# A nanobody at the loop and strands of a DUF2218 protein

A proline, set in a short loop between a helix and a strand, is the landmark of this site on a DUF2218 domain-containing protein from Burkholderia. All structures here are modelled, so every effect on binding is a prediction rather than a measurement.

Target sequence: MTARTMPNAQPAPFVSTAELTLPQADRVLFKLCKHYAIKVPVVFDEHRATVDFPYGVCRMLRTDDQLSLRCEADAADKLAQIQYVMDEHLALMSRNRQLVVEWQRA

Starting nanobody: QLQLVESGGGLVQPGGSLRLSCEASGSTLSTHMTAWYRQAPGKQRELVAPIISTGRSDLADSVKGRFTISRDNAKNTVYLQMNSLRPEDTAIYYCAAVRPSIRSPKQHWGKGTPVTVSS

Backbone model:
Amino acid sequence: MTARTMPNAQPAPFVSTAELTLPQADRVLFKLCKHYAIKVPVVFDEHRATVDFPYGVCRMLRTDDQLSLRCEADAADKLAQIQYVMDEHLALMSRNRQLVVEWQRA
Amino acid sequence: QLQLVESGGGLVQPGGSLRLSCEASGSTLSTHMTAWYRQAPGKQRELVAPIISTGRSDLADSVKGRFTISRDNAKNTVYLQMNSLRPEDTAIYYCAAVRPSIRSPKQHWGKGTPVTVSS
Repeated sequence: MTARTMPNAQPAPFVSTAELTLPQADRVLFKLCKHYAIKVPVVFDEHRATVDFPYGVCRMLRTDDQLSLRCEADAADKLAQIQYVMDEHLALMSRNRQLVVEWQRA
Repeated sequence: QLQLVESGGGLVQPGGSLRLSCEASGSTLSTHMTAWYRQAPGKQRELVAPIISTGRSDLADSVKGRFTISRDNAKNTVYLQMNSLRPEDTAIYYCAAVRPSIRSPKQHWGKGTPVTVSS
């Protein structure tokens, strides 16, 4: 019986990404991270963040006023939950109720 | 209660390798997000390598292809394998862990392990 090498990671997750240009993106990233840290694990610095939601993960990368988002979950409905939460909080923290996040499934 | 102890730092020549360990006690890391940070003198702390509770990780662009992060739940330890080290990697490396809680997940830090890359 030949030994089988197993992948180290879970099966390919459901993934979506978004790119935003936001005024004061450094402040928006900080506000998001501090808010989420009230209930869920967050690690971050001035440029990068990882938010470990019960239903999946959101990773954020800031370059100047650009914010890149990558969300991953092991089910499509869980991924949609992350997207919903991110949509609400990005609008709130950027003070832009008209903000539209364009998610792309990977 | 949760304690984190980093080890494996030291003086190494450019191009060399080091393996850092972060051993946890008082609680299991398998329920935590953990991360390696580094801070060079006079610079802001940099998030190098988070690992979420399910084991997925992401590396900062400055270390991709040279560093590898892994977790051994049986040993309650997170590792950072650092290859092709450069003088710019000189820093104190910190392990951090965050446990989920109902109201305010607490972040725990180790004391750090210094890494110097110099001829």

Numbering runs sequentially along each chain, with no antibody scheme, and the landmark is target P41. Each round makes one substitution in the best design so far and is judged against that design.

## CDR2 and CDR3 around target D52

Round 1 makes I52M in CDR2, where isoleucine lies against target D52 and V57. Computed binding goes down. The variant cannot be placed reliably, so a preference for a compact, branched side chain is only an inference.

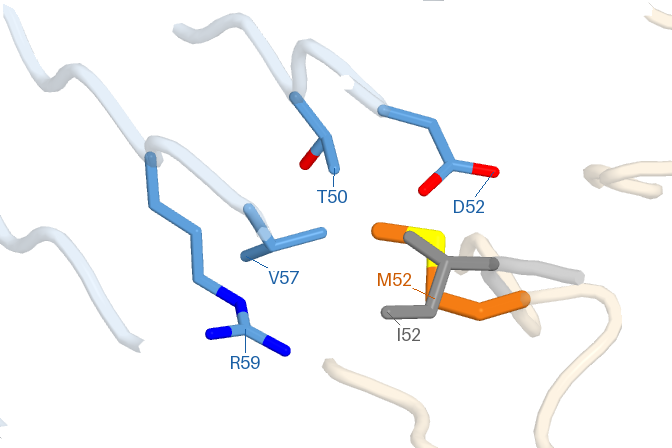
I52M beside target T50, D52, V57 and R59, with the old side chain gray, the new one orange and target residues blue. Dashes in these pictures mark polar contacts in a single prediction; some don't hold up in repeat predictions, and the text doesn't count them.

Round 2, P100Y, replaces a CDR3 proline resting on target P41. Computed binding goes up sharply, and the substitution is kept. Tyrosine still covers P41 and adds a hydrogen bond to target D52, probably profiting from both its broad ring and its hydroxyl. Elsewhere, binder L47 gains contact with target F44, and binder D58 a backbone hydrogen bond with target R48.

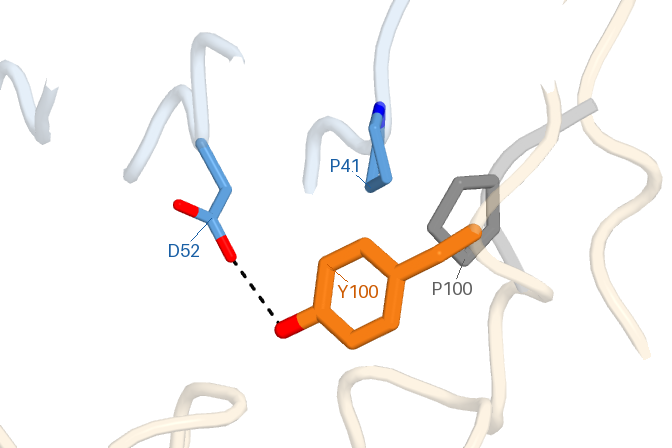
P100Y with target P41 and D52.

## The face over the strands

In round 3, M33Y alters a CDR1 methionine spanning target P41, V42, V43 and D52. The variant scores far below the best design so far. No trustworthy pose emerges; a rigid ring may not fit where the flexible chain does.

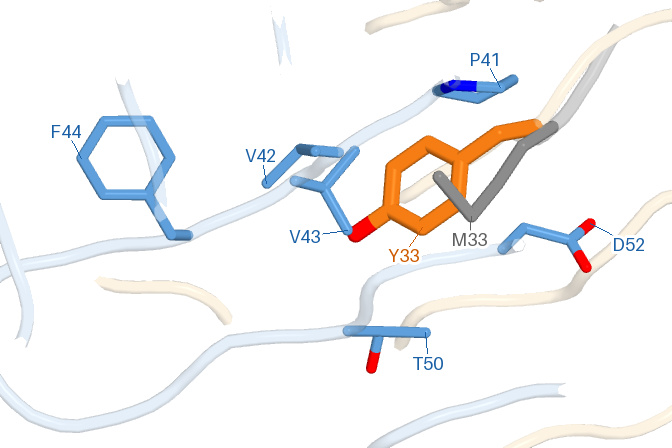
M33Y laid onto the earlier pose, near target P41, V42, V43 and D52.

Round 4 tries P50W at a CDR2 proline touching target T50. This is predicted to destabilize the complex severely. The binder's placement becomes uncertain, plausibly because the indole needs more room than the strands leave.

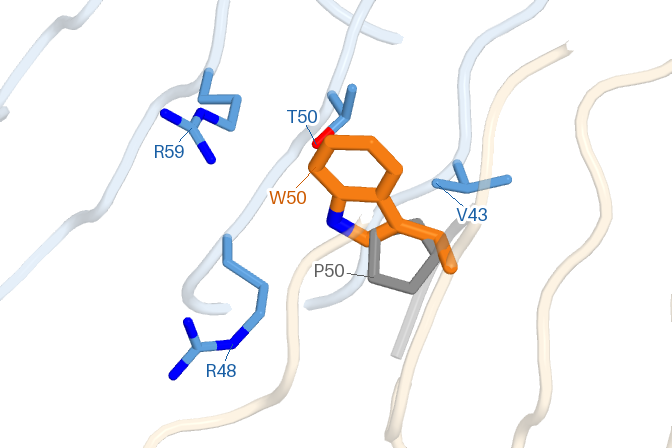
P50W among target V43, R48, T50 and R59.

## CDR3 along the helix end and loop

P105F, in round 5, changes a proline lying along target K39, V40 and P41. Computed binding goes down steeply. Phenylalanine keeps V40 and P41 but trades K39 for target A37, suggesting that proline's compact shape or backbone restraint matters more than added hydrophobic surface.

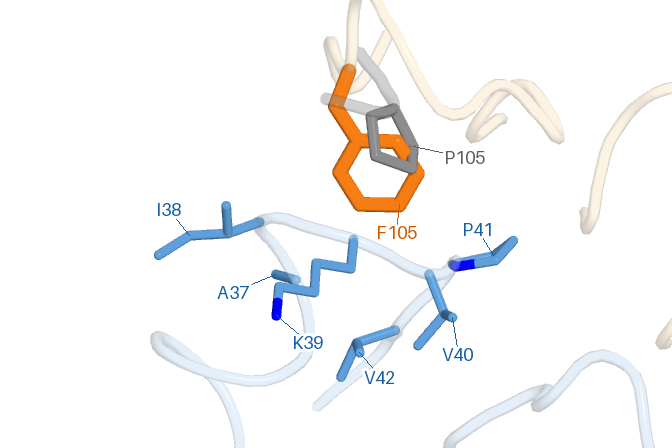
P105F along target A37 through V42.

Round 6 makes Y100I, replacing the tyrosine that touches target P41 and hydrogen-bonds to D52. It scores far below its parent. Isoleucine reaches only P41, and binder M33 loses target V42, so a hydrophobic contact alone seems a poor replacement for tyrosine's reach and polar tip.

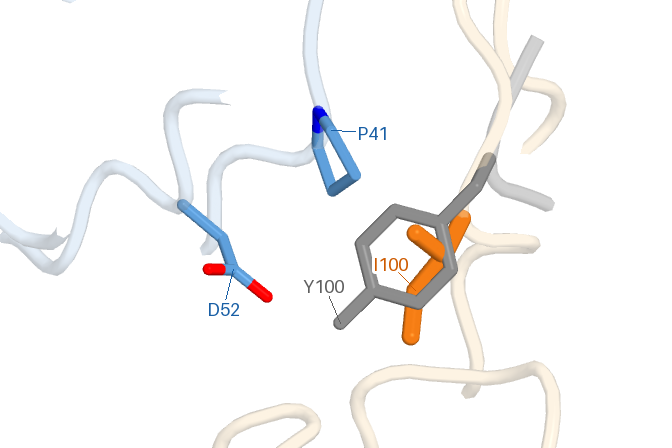
Y100I with target P41 and D52.

Round 7 brings S104N, at a serine whose backbone hydrogen-bonds to that of target I38. Computed binding is essentially unchanged, and serine stays. Asparagine keeps the same bond, as might be expected of a contact that uses neither side chain.

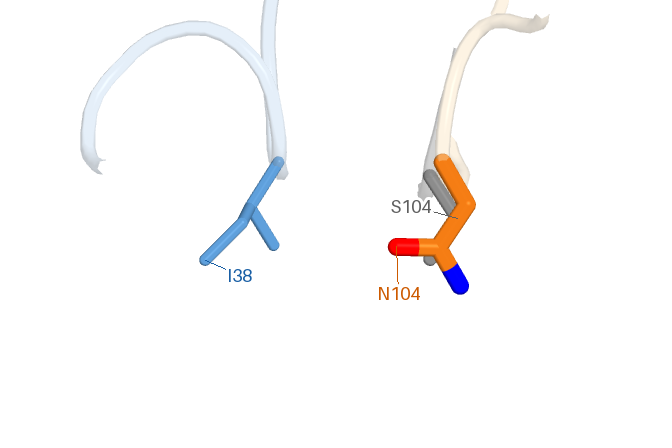
S104N next to target I38.

## CDR2 beside the strands

In round 8, I52H replaces the isoleucine leaning on target V57. The substitution is predicted to destabilize the complex greatly. The model offers no dependable pose, though a polar ring is plausibly a poor partner for valine.

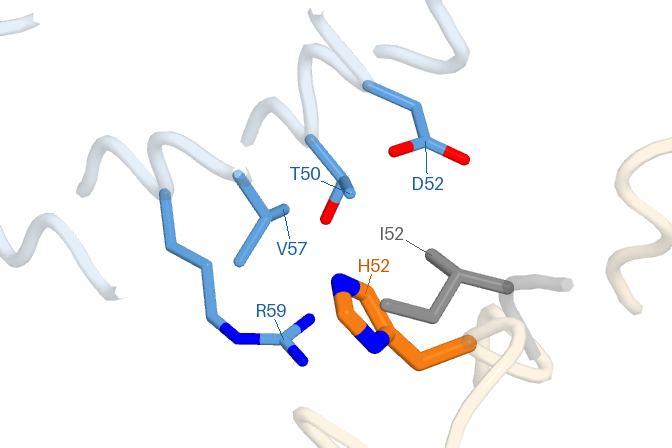
I52H laid onto the earlier pose, near target T50, D52, V57 and R59.

Round 9, S57T, changes a serine that only grazes target R59. Computed binding goes up, and threonine is carried forward. Its contact with R59 is just as marginal, so the contacts do not explain the gain.

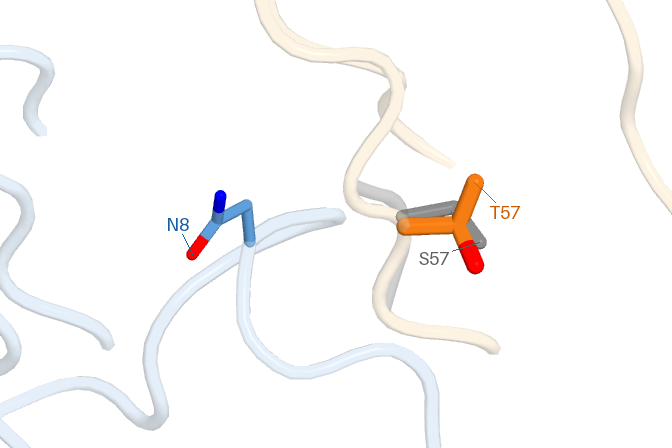
S57T with target N8.

Round 10 repeats I52H on the threonine-bearing design, where the isoleucine touches target D52. It scores far below that design. The binder adopts a different pose, with histidine against target Y84, which suggests that isoleucine helps hold the original arrangement.

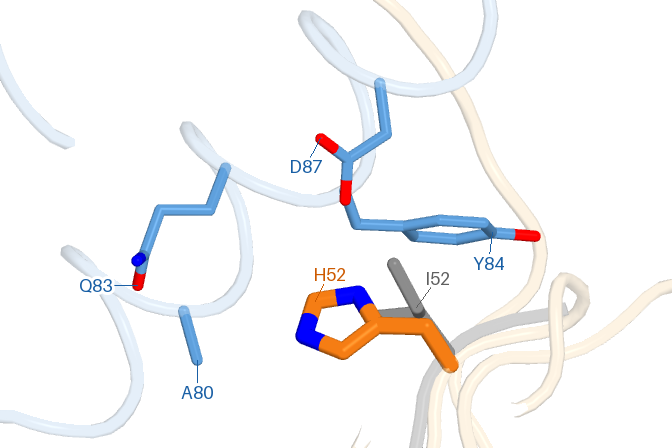
I52H near target A80, Q83, Y84 and D87, with the old binder laid onto the new pose.

## From the helix end to target V43

Round 11 tests P105Y, with the proline resting on target K39 and V40. Computed binding goes down. Tyrosine instead meets target A37, adding a bond between their backbones that apparently does not repay the loss of proline's fit.

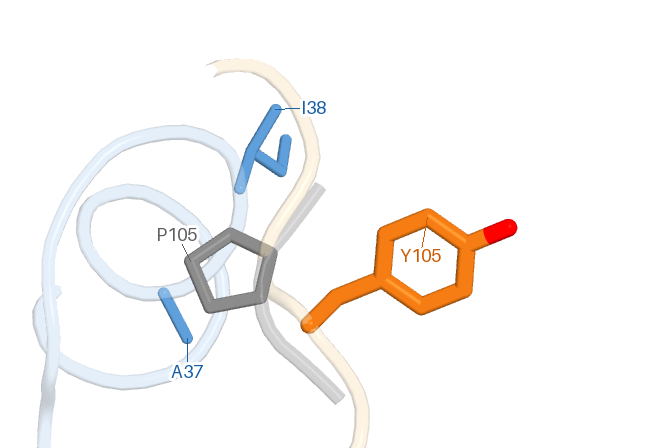
P105Y near target A37 and I38, with the old binder laid onto the new pose.

A35S, in round 12, adds a hydroxyl to the CDR1 alanine seated on target V43. This is predicted to destabilize the complex strongly. Serine hardly meets V43, and burying its hydroxyl beside a nonpolar side chain likely costs hydration with little return.

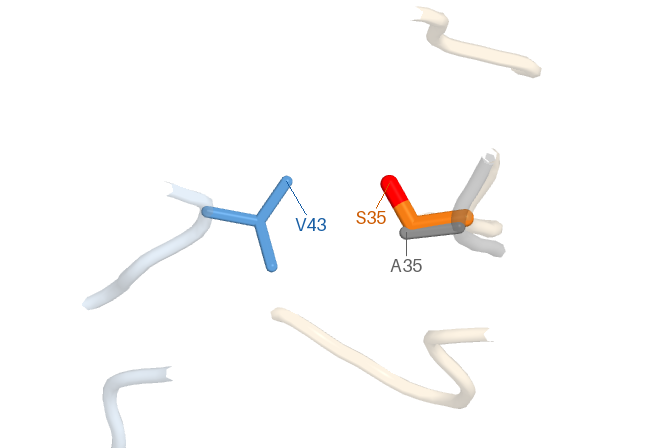
A35S opposite target V43.

Round 13 makes M33L, where methionine covers target P41, V42 and V43. The variant scores above the best design so far and takes its place. Leucine touches the same residues, perhaps filling this nonpolar space with less flexibility to lose.

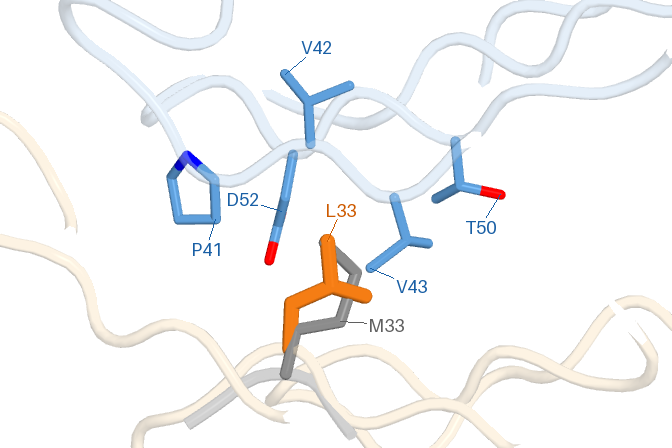
M33L with target P41, V42, V43, T50 and D52.

In round 14, P50Y replaces a proline that now just brushes target V43, R48, T50 and R59. Computed binding goes down a long way. No reliable pose is found, as with tryptophan, which points to a space too tight for large rings.

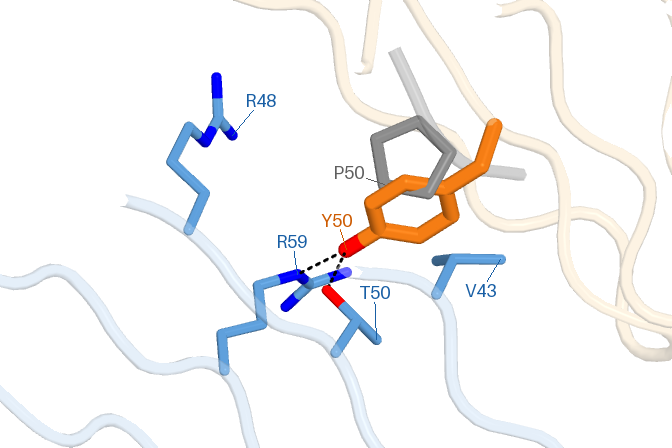
P50Y among target V43, R48, T50 and R59.

Round 15, L33I, swaps the leucine on target P41, V42 and V43 for its isomer. It scores below the leucine design. Isoleucine gives up V42 and picks up target T50, so branching next to the backbone seems to suit this patch less well.

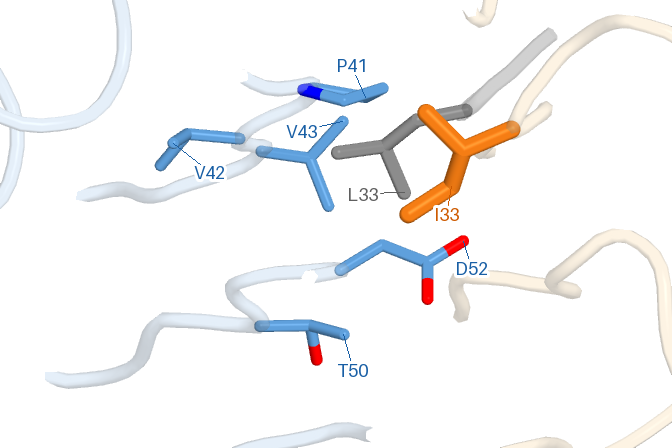
L33I with target P41, V42, V43, T50 and D52.

## Around the proline patch

Round 16 makes V98L at a CDR3 valine touching target P41. This is predicted to destabilize the complex. Leucine retains P41, and binder P105 gains contact with it too, so the contacts leave the decline unexplained.

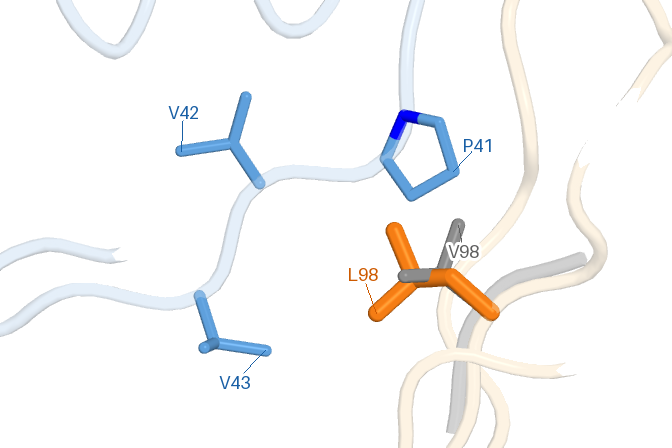
V98L beside target P41, V42 and V43.

H32Y, in round 17, changes a CDR1 histidine with no consistent partner on the target. Computed binding goes up, and tyrosine is kept. It likewise has no lasting contact; an effect on the loop's shape is possible but unproven.

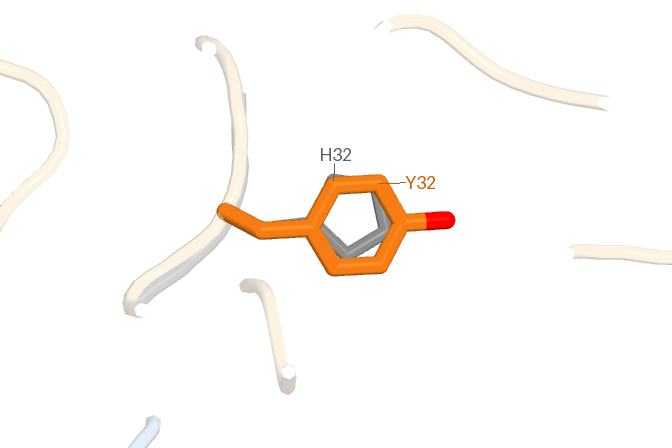
H32Y, with no target residue close enough to draw.

Round 18 tries I52Y at the CDR2 isoleucine bearing on target V57. The variant scores far below the best design so far. In an altered pose, tyrosine lies against target A80, Q83 and Y84 and hydrogen-bonds to Q83. As with histidine, the original site probably accommodates a ring poorly.

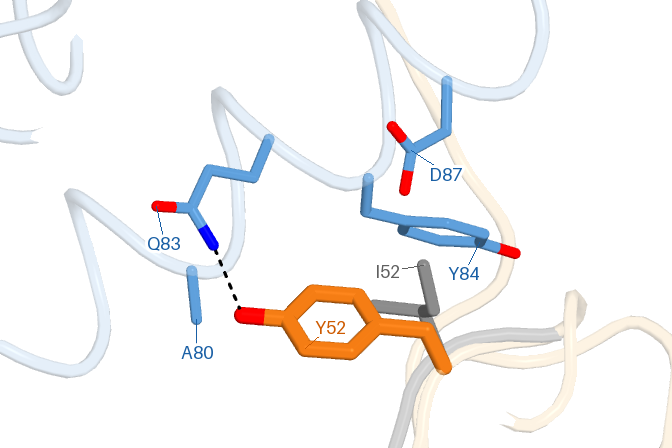
I52Y near target A80, Q83, Y84 and D87, with the old binder laid onto the new pose.

## The whole interface

The best design overall carries H32Y+M33L+S57T+P100Y. It scores far above the start, and its interface is modelled with confidence.

Final sequence: QLQLVESGGGLVQPGGSLRLSCEASGSTLSTYLTAWYRQAPGKQRELVAPIISTGRTDLADSVKGRFTISRDNAKNTVYLQMNSLRPEDTAIYYCAAVRYSIRSPKQHWGKGTPVTVSS

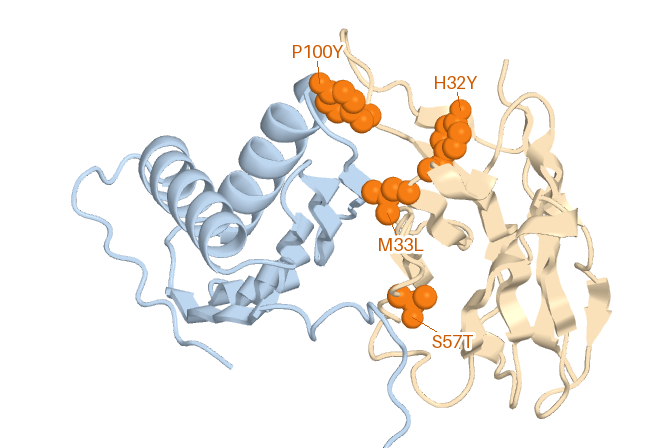
The final complex, target pale blue and binder pale orange, with side chains that differ from the start as orange spheres.

The predictions favor closely fitted nonpolar side chains over target P41 to V43: leucine at binder position 33, alanine at 35 and valine at 98. They strongly favor tyrosine at 100, although its hydrogen bond to target D52 is absent from the final model and may not be the whole reason. Isoleucine is preferred at binder position 52, against target V57, and proline at 50 and 105. Binder Y32 and T57 help without clear contacts to explain why.

Polar contacts that no round tests surround this patch. Binder Y37 hydrogen-bonds to the backbone of target F44, while binder D58 and R56 form salt bridges with target R48 and E72, respectively.

On the binder, the predictions argue against aromatic rings at 33, 50, 52 and 105, a hydroxyl at 35, and isoleucine at 100. Even isoleucine at 33, methionine at 52 and leucine at 98 lower computed binding, so this target appears to ask for matching shape as much as for hydrophobicity.